Mutating a nanobody against a BrnT family toxin

The target was a bacterial toxin of the BrnT family, and the binder was a nanobody of 125 residues. The site on the toxin combined a patch of strands rich in phenylalanine with neighbouring helical segments and loops. All structures and outcomes here were computed predictions, untested by experiment.

Target sequence: MIIDYDPNKSARNEQERGLPFTAAECFDWDGAVFSEDTRNDYPERRFIGLGKIGERVHVVCFTPITDGIRVISLRKANAREVRSYENATHE

Starting nanobody sequence: QVQLQESGGGLVQAGGSLRLSCTTSGFNFDFLTLSWFRQAPGEEREFVGAIRLRSGSTDYADSVKGRFTISRDNAKNTFYLQMNSLKTEDTAVYYCAASFGNPLRASDPNAYHYWGQGTQVTVSS

Residues were numbered sequentially along each chain, without an antibody numbering scheme. At the start, all three binding loops (CDRs) reached the target. CDR1 set Phe29 and Phe31 near target Met1, CDR2 directed Arg52 and Arg54 at target Asp30, and CDR3 laid Phe100, His113 and Tyr114 around target Phe47. Each trial mutated the best design so far, called the baseline, and was compared with it.

Trial 1 was Asp30Trp/Phe100Val. Binder Asp30 had only grazed the target's own Asp30, while Phe100 had rested on target Phe34, Phe47 and Phe62. With these mutations, predicted affinity decreased relative to the baseline. Trp30 reached target Met1, Trp29, Gly68 and Ile69, and Val100 kept the phenylalanine contacts, but the nanobody shifted and its Phe29 and Phe31 left target Met1. The tryptophan may have displaced its neighbours, or valine may have filled its place poorly.

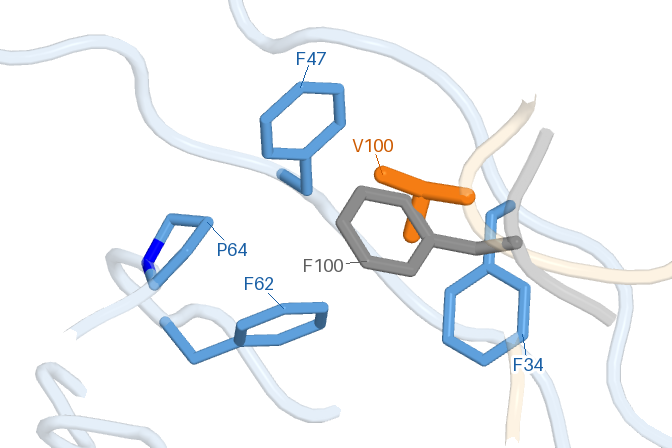
Phe100Val is shown with the old side chain in gray, the new one in orange, and target Phe34, Phe47, Phe62 and Pro64 in blue. Each close-up shows one of several predicted models, with close polar atoms joined by dashes; the text goes by what most predictions agree on, which may be fewer bonds.

Trial 2 was Asn28Tyr/Phe100Met. Asn28 had hydrogen-bonded to target Asp67, and Phe100 had sat on the target's phenylalanine cluster. The predicted effect was much weaker binding. Tyr28 exchanged the Asp67 contact for a backbone hydrogen bond with target Thr66, and Met100 still touched the cluster. A flexible chain may touch the same residues as a flat ring yet fit them less well, although either mutation could have caused the loss.

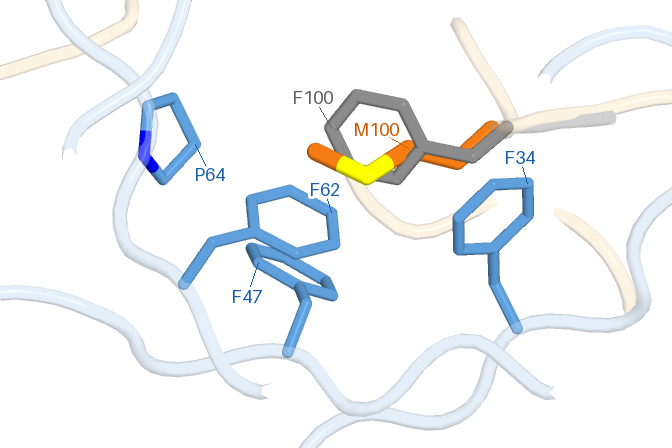
Phe100Met is shown with target Phe34, Phe47, Phe62 and Pro64.

Trial 3, Asp30Glu/Phe100Leu, lengthened the binder acid beside target Asp30 and again replaced the ring on the cluster. This variant was predicted to bind far less strongly. It could not be placed reliably on the target, so no contacts were available to explain the result.

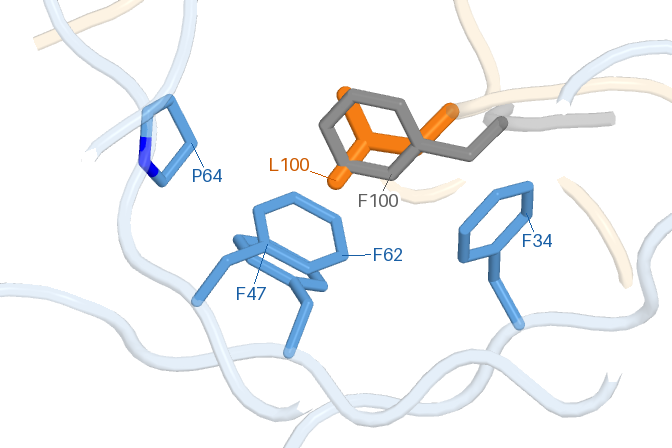
Phe100Leu is shown with target Phe34, Phe47, Phe62 and Pro64.

Trial 4 was Gly101Asn/Tyr114Asn. Gly101 had lain close to target Trp29, Asp30, Ala32 and Phe34, and Tyr114 had leaned on target Arg45 and Phe47. With both asparagines in, the nanobody ended up a much weaker predicted binder. Its position was uncertain, but crowding at 101 and the loss of a ring at 114 were both plausible causes.

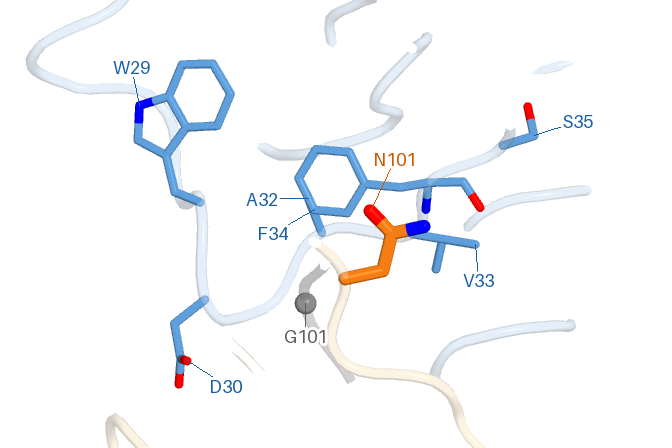
Gly101Asn is laid onto the earlier design's pose, beside target Trp29, Asp30, Ala32 and Phe34.

Trial 5 was Pro103Asn/His113Phe. Pro103 had made no lasting contact, whereas His113 had touched target Phe47 and hydrogen-bonded through its backbone to target Arg45. Predicted affinity increased, and the variant became the baseline. Phe113 kept those contacts and spread onto target Phe34, Ser35 and Glu36. At target Asp30, binder Arg54 took over the salt bridge from Arg52, and binder Asn102 gained a backbone hydrogen bond. A less polar ring probably suited the aromatic strands, though Asn103, itself out of contact, may have helped by relaxing the loop.

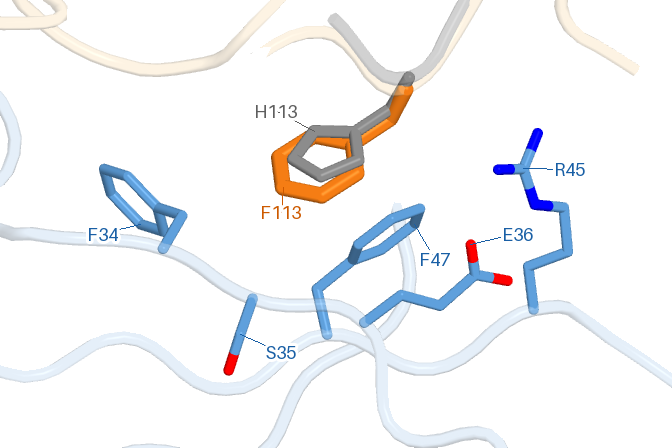
His113Phe is shown with target Phe34, Ser35, Glu36, Arg45 and Phe47.

Trial 6 was Gly101Ala/Leu104Val. Gly101 had brushed target Trp29, Asp30 and Phe34, and Leu104 had rested on target Thr89. The expected effect was weaker binding. Ala101 met target Phe34, but the shorter Val104 had no steady partner. Binder Asn102 lost its backbone bond to target Asp30, and binder Asn28 lost contacts with target Thr66 and Asp67. Even a methyl group at 101 may have nudged the loop away, although its effect was not separated from that of Val104.

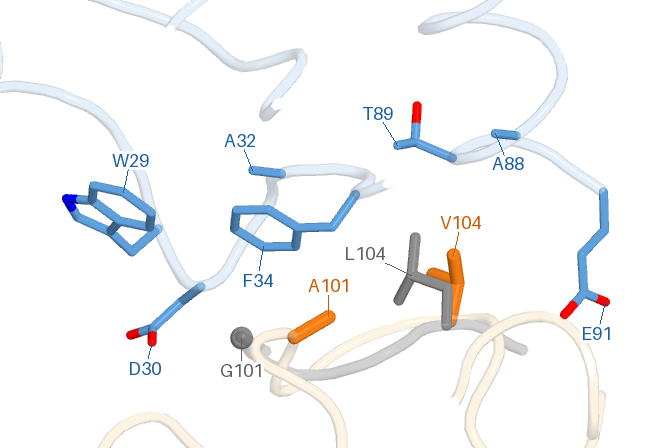
Gly101Ala/Leu104Val is shown with target Trp29, Asp30, Phe34, Ala88 and Thr89.

Trial 7, Phe29Lys/Phe100Val, replaced one ring lying on target Gly68 and another lying on the cluster and target Pro64. The variant was expected to bind much less strongly. No dependable arrangement of the complex emerged. A charge at 29 and a small side chain at 100 may both have been poor matches for largely nonpolar surfaces.

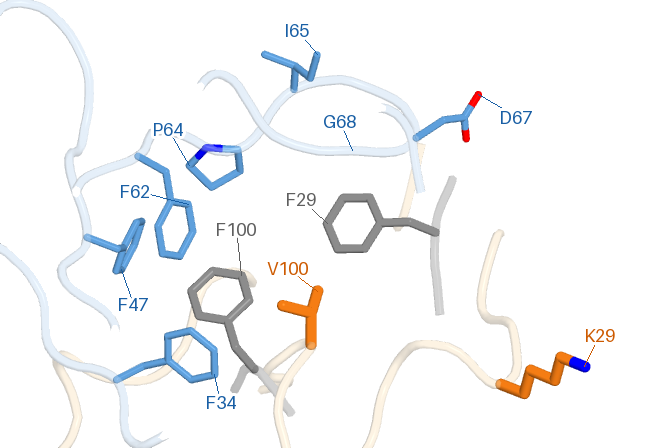
Phe29Lys/Phe100Val is shown with target Phe34, Phe47, Phe62, Pro64 and Gly68.

Trial 8 was Asn28Thr alone. Asn28 had hydrogen-bonded to target Thr66 and Asp67. With threonine swapped in, the nanobody was predicted to bind about as well as the baseline, and the mutation was not kept. Thr28 bonded to the backbone of target Thr66, Asp67 and Gly68, while the contact with target Pro64 passed from binder Phe100 to Phe29. Either small polar residue apparently suited this target loop.

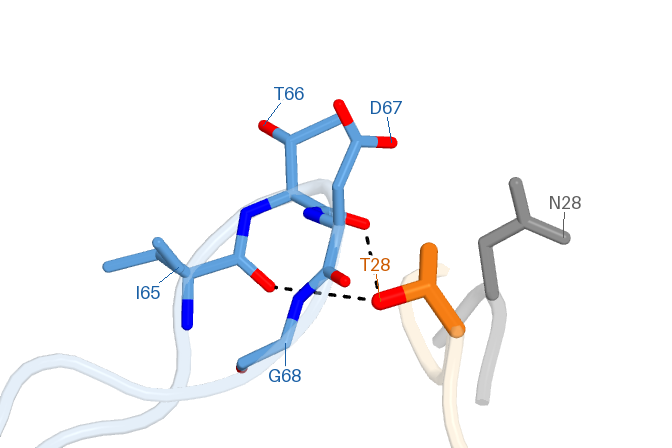
Asn28Thr is shown with target Ile65, Thr66, Asp67 and Gly68.

Trial 9, Phe113Glu, replaced the ring covering target Phe34, Ser35, Glu36 and Phe47. Computed affinity fell far below the baseline. The variant had no reliable placement. Glutamate presumably gave up the aromatic packing and also brought a negative charge close to target Glu36.

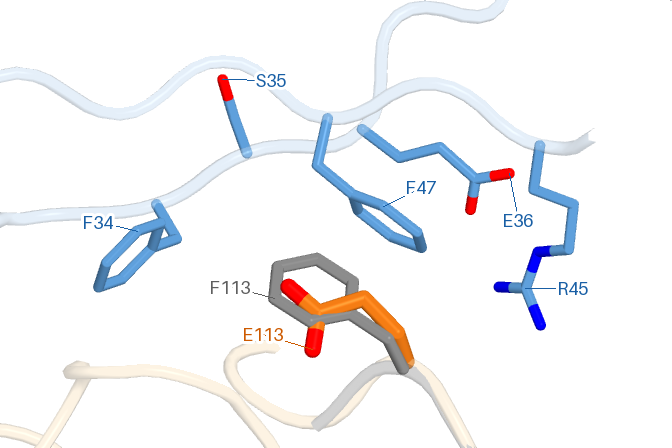
Phe113Glu is laid onto the earlier design's pose, beside target Phe34, Ser35, Glu36, Arg45 and Phe47.

Trial 10, Phe100Glu, changed only the residue seated on target Phe34, Phe47, Phe62 and Pro64. The modelled effect was far weaker binding. The complex could not be built with confidence. Stripping water from a carboxylate is costly, and this oily patch probably offered nothing in return.

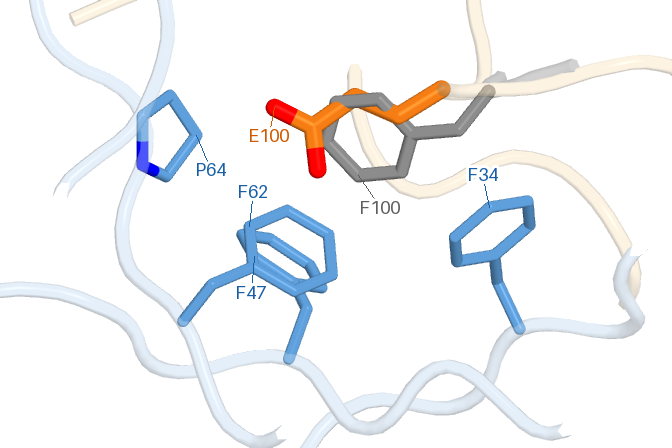
Phe100Glu is laid onto the earlier design's pose, beside target Phe34, Phe47, Phe62 and Pro64.

Trial 11 was Phe27Asn/Arg54Asn. Phe27 had only skimmed target Thr66, and Arg54 had formed a salt bridge with target Asp30. The variant was computed to bind far less strongly. Asn54 found no steady partner, the nanobody shifted, and its Asn28 and Asn102 lost hydrogen bonds to target Thr66 and Asp30, respectively. The lost contact at 54 may have mattered, but so may Phe27, since a ring there often supports the shape of CDR1.

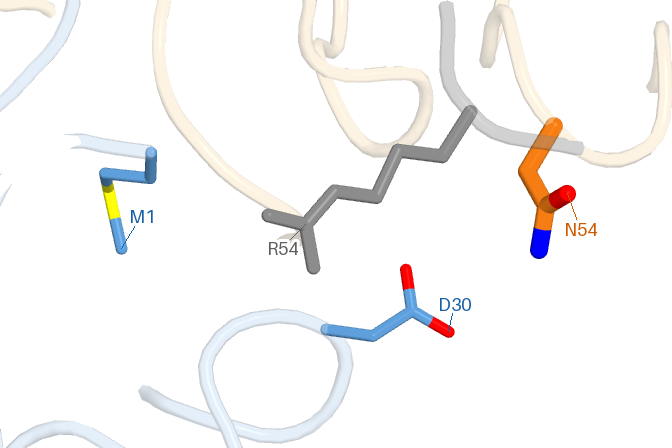
Arg54Asn is shown with target Met1 and Asp30.

Trial 12 was Phe29His/Phe100Met. Phe29 had covered target Gly68, and Phe100 the cluster and target Pro64. With these swaps, the nanobody ended up a much weaker binder in the prediction. Its pose moved, His29 held no steady contact, and Met100 reached only target Phe34 and Phe47. Binder Tyr114 also left target Phe47, suggesting that one or both original rings had helped seat the rest of the interface.

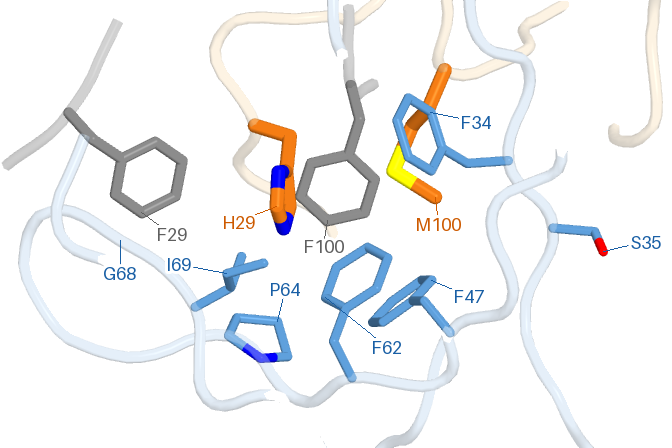
Phe29His/Phe100Met is shown with target Phe34, Phe47, Phe62, Pro64, Gly68 and Ile69.

Trial 13 was Gly26Ser/Phe29Gln. Gly26 had lightly touched target Ile65 and Thr66, near where Phe29 met target Gly68. Predicted affinity decreased sharply relative to the baseline. Without a trustworthy pose the cause stayed open, though the result matched the earlier variants with a polar residue at 29.

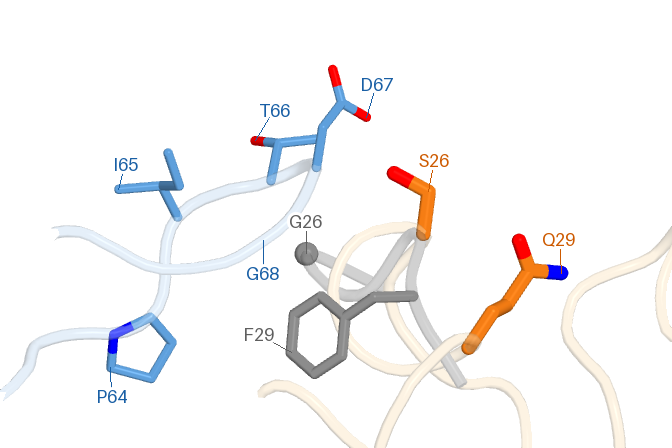
Gly26Ser/Phe29Gln is laid onto the earlier design's pose, beside the target stretch from Pro64 to Gly68.

Trial 14 was Asn28Thr/Arg54Ser. Asn28 had bonded to target Thr66 and Asp67, and Arg54 had paired with target Asp30. The predicted effect was stronger binding, and both mutations entered the baseline. Ser54 hydrogen-bonded to target Asp30, while Thr28 only grazed its former partners. Binder Phe29 gained target Pro64 and Ile69, and binder Phe31 gained target Phe62. Since Asn28Thr alone had been about neutral, the gain pointed to Ser54 or to the combination. A short hydrogen-bonding side chain perhaps let the CDR1 rings settle closer.

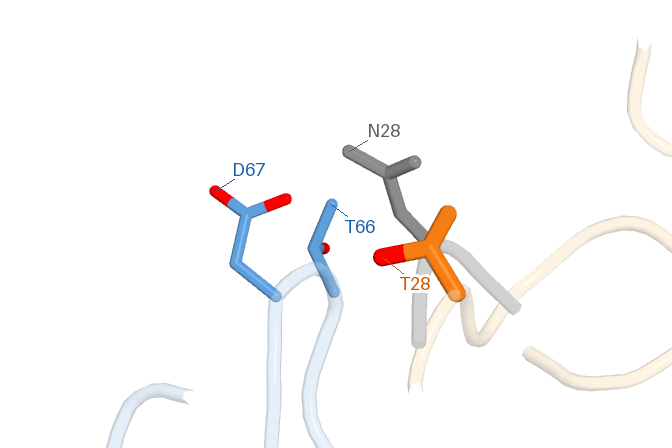
Asn28Thr is shown with target Thr66 and Asp67.

Trial 15, Phe31Trp, enlarged a ring lying among target Met1, Trp29, Phe34, Phe62 and Ile69. The variant was predicted to bind more strongly, and it became the baseline. Trp31 kept all those partners and added target Asp30, although binder Phe29 lost target Pro64. The broader indole seemed to fill this hydrophobic area more completely.

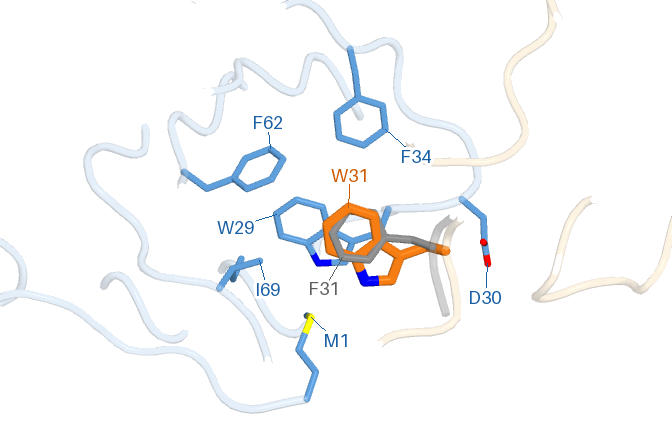
Phe31Trp is shown with target Met1, Trp29, Asp30, Phe34, Phe62 and Ile69.

Trial 16 was Trp31Phe/Tyr114Gln. Trp31 had occupied the area just described, and Tyr114 had rested on target Phe47. With both replaced, the nanobody ended up a far weaker predicted binder. Phe31 lacked the contact with target Asp30, and Gln114 hydrogen-bonded to target Arg45 instead of covering Phe47. Binder Phe113 slipped off target Phe34 and Ser35. Undoing the previous gain likely explained part of the loss, and removing the tyrosine beside Phe113 may have added to it.

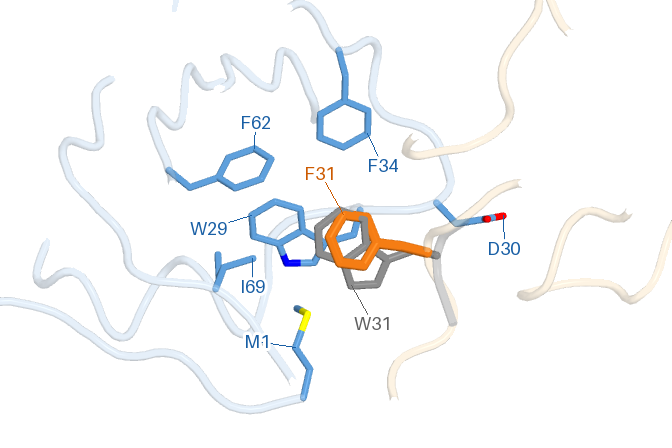
Trp31Phe is shown with target Met1, Trp29, Asp30, Phe34, Phe62 and Ile69.

Trial 17, Phe113Trp, enlarged the ring on target Phe34, Ser35, Glu36 and Phe47. Modelled affinity decreased relative to the baseline. Trp113 kept the backbone bond to target Arg45 and most of the packing, but lost target Phe34. The indole was probably too bulky to lie as phenylalanine had.

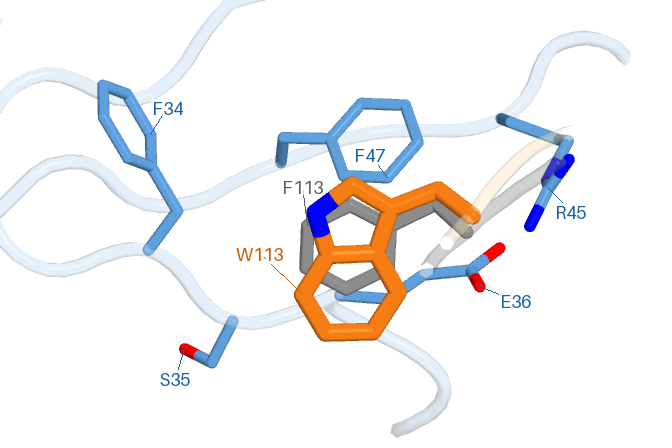
Phe113Trp is shown with target Phe34, Ser35, Glu36, Arg45 and Phe47.

The best design overall came from trial 15 and carried Asn28Thr/Phe31Trp/Arg54Ser/Pro103Asn/His113Phe. Its interface was modelled confidently, and it was predicted to bind far better than the starting nanobody.

Final nanobody sequence: QVQLQESGGGLVQAGGSLRLSCTTSGFTFDWLTLSWFRQAPGEEREFVGAIRLSSGSTDYADSVKGRFTISRDNAKNTFYLQMNSLKTEDTAVYYCAASFGNNLRASDPNAYFYWGQGTQVTVSS

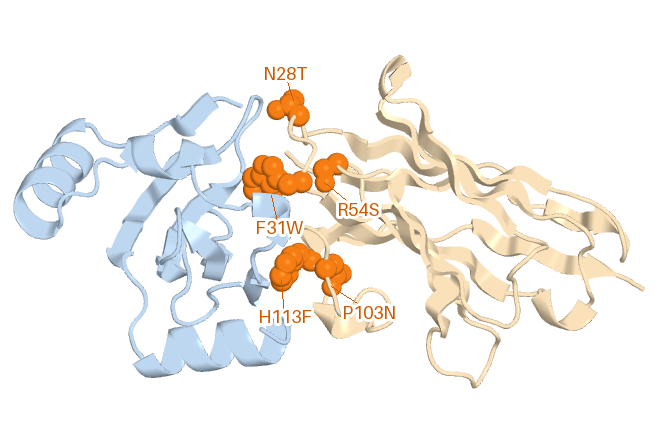
The whole final complex is shown with the target in pale blue, the binder in pale orange, and the side chains that differ from the start as orange spheres.

The predictions favored an aromatic core with each ring sized to its place. Binder Phe100 covered target Phe34, Phe47 and Phe62, and binder Phe113 and Tyr114 continued the packing around target Phe47. Tryptophan was preferred at binder position 31, among target Met1, Trp29 and Ile69, but phenylalanine was preferred at 113. Binder Phe29 extended this surface to target Gly68. Around the core, the favored design used small polar residues: Thr28 bonded to the backbone of target Thr66 and Gly68, and Ser54 and Asn102 bonded to target Asp30, where no salt bridge was needed.

The predictions argued most directly against an acid at binder position 100 or 113, and against tryptophan at 113. Less certainly, because these mutations came in pairs, they disfavored aliphatic residues at 100, polar replacements for Phe27, Phe29 or Tyr114, a side chain at Gly101, and shortening Leu104 where it met target Thr89.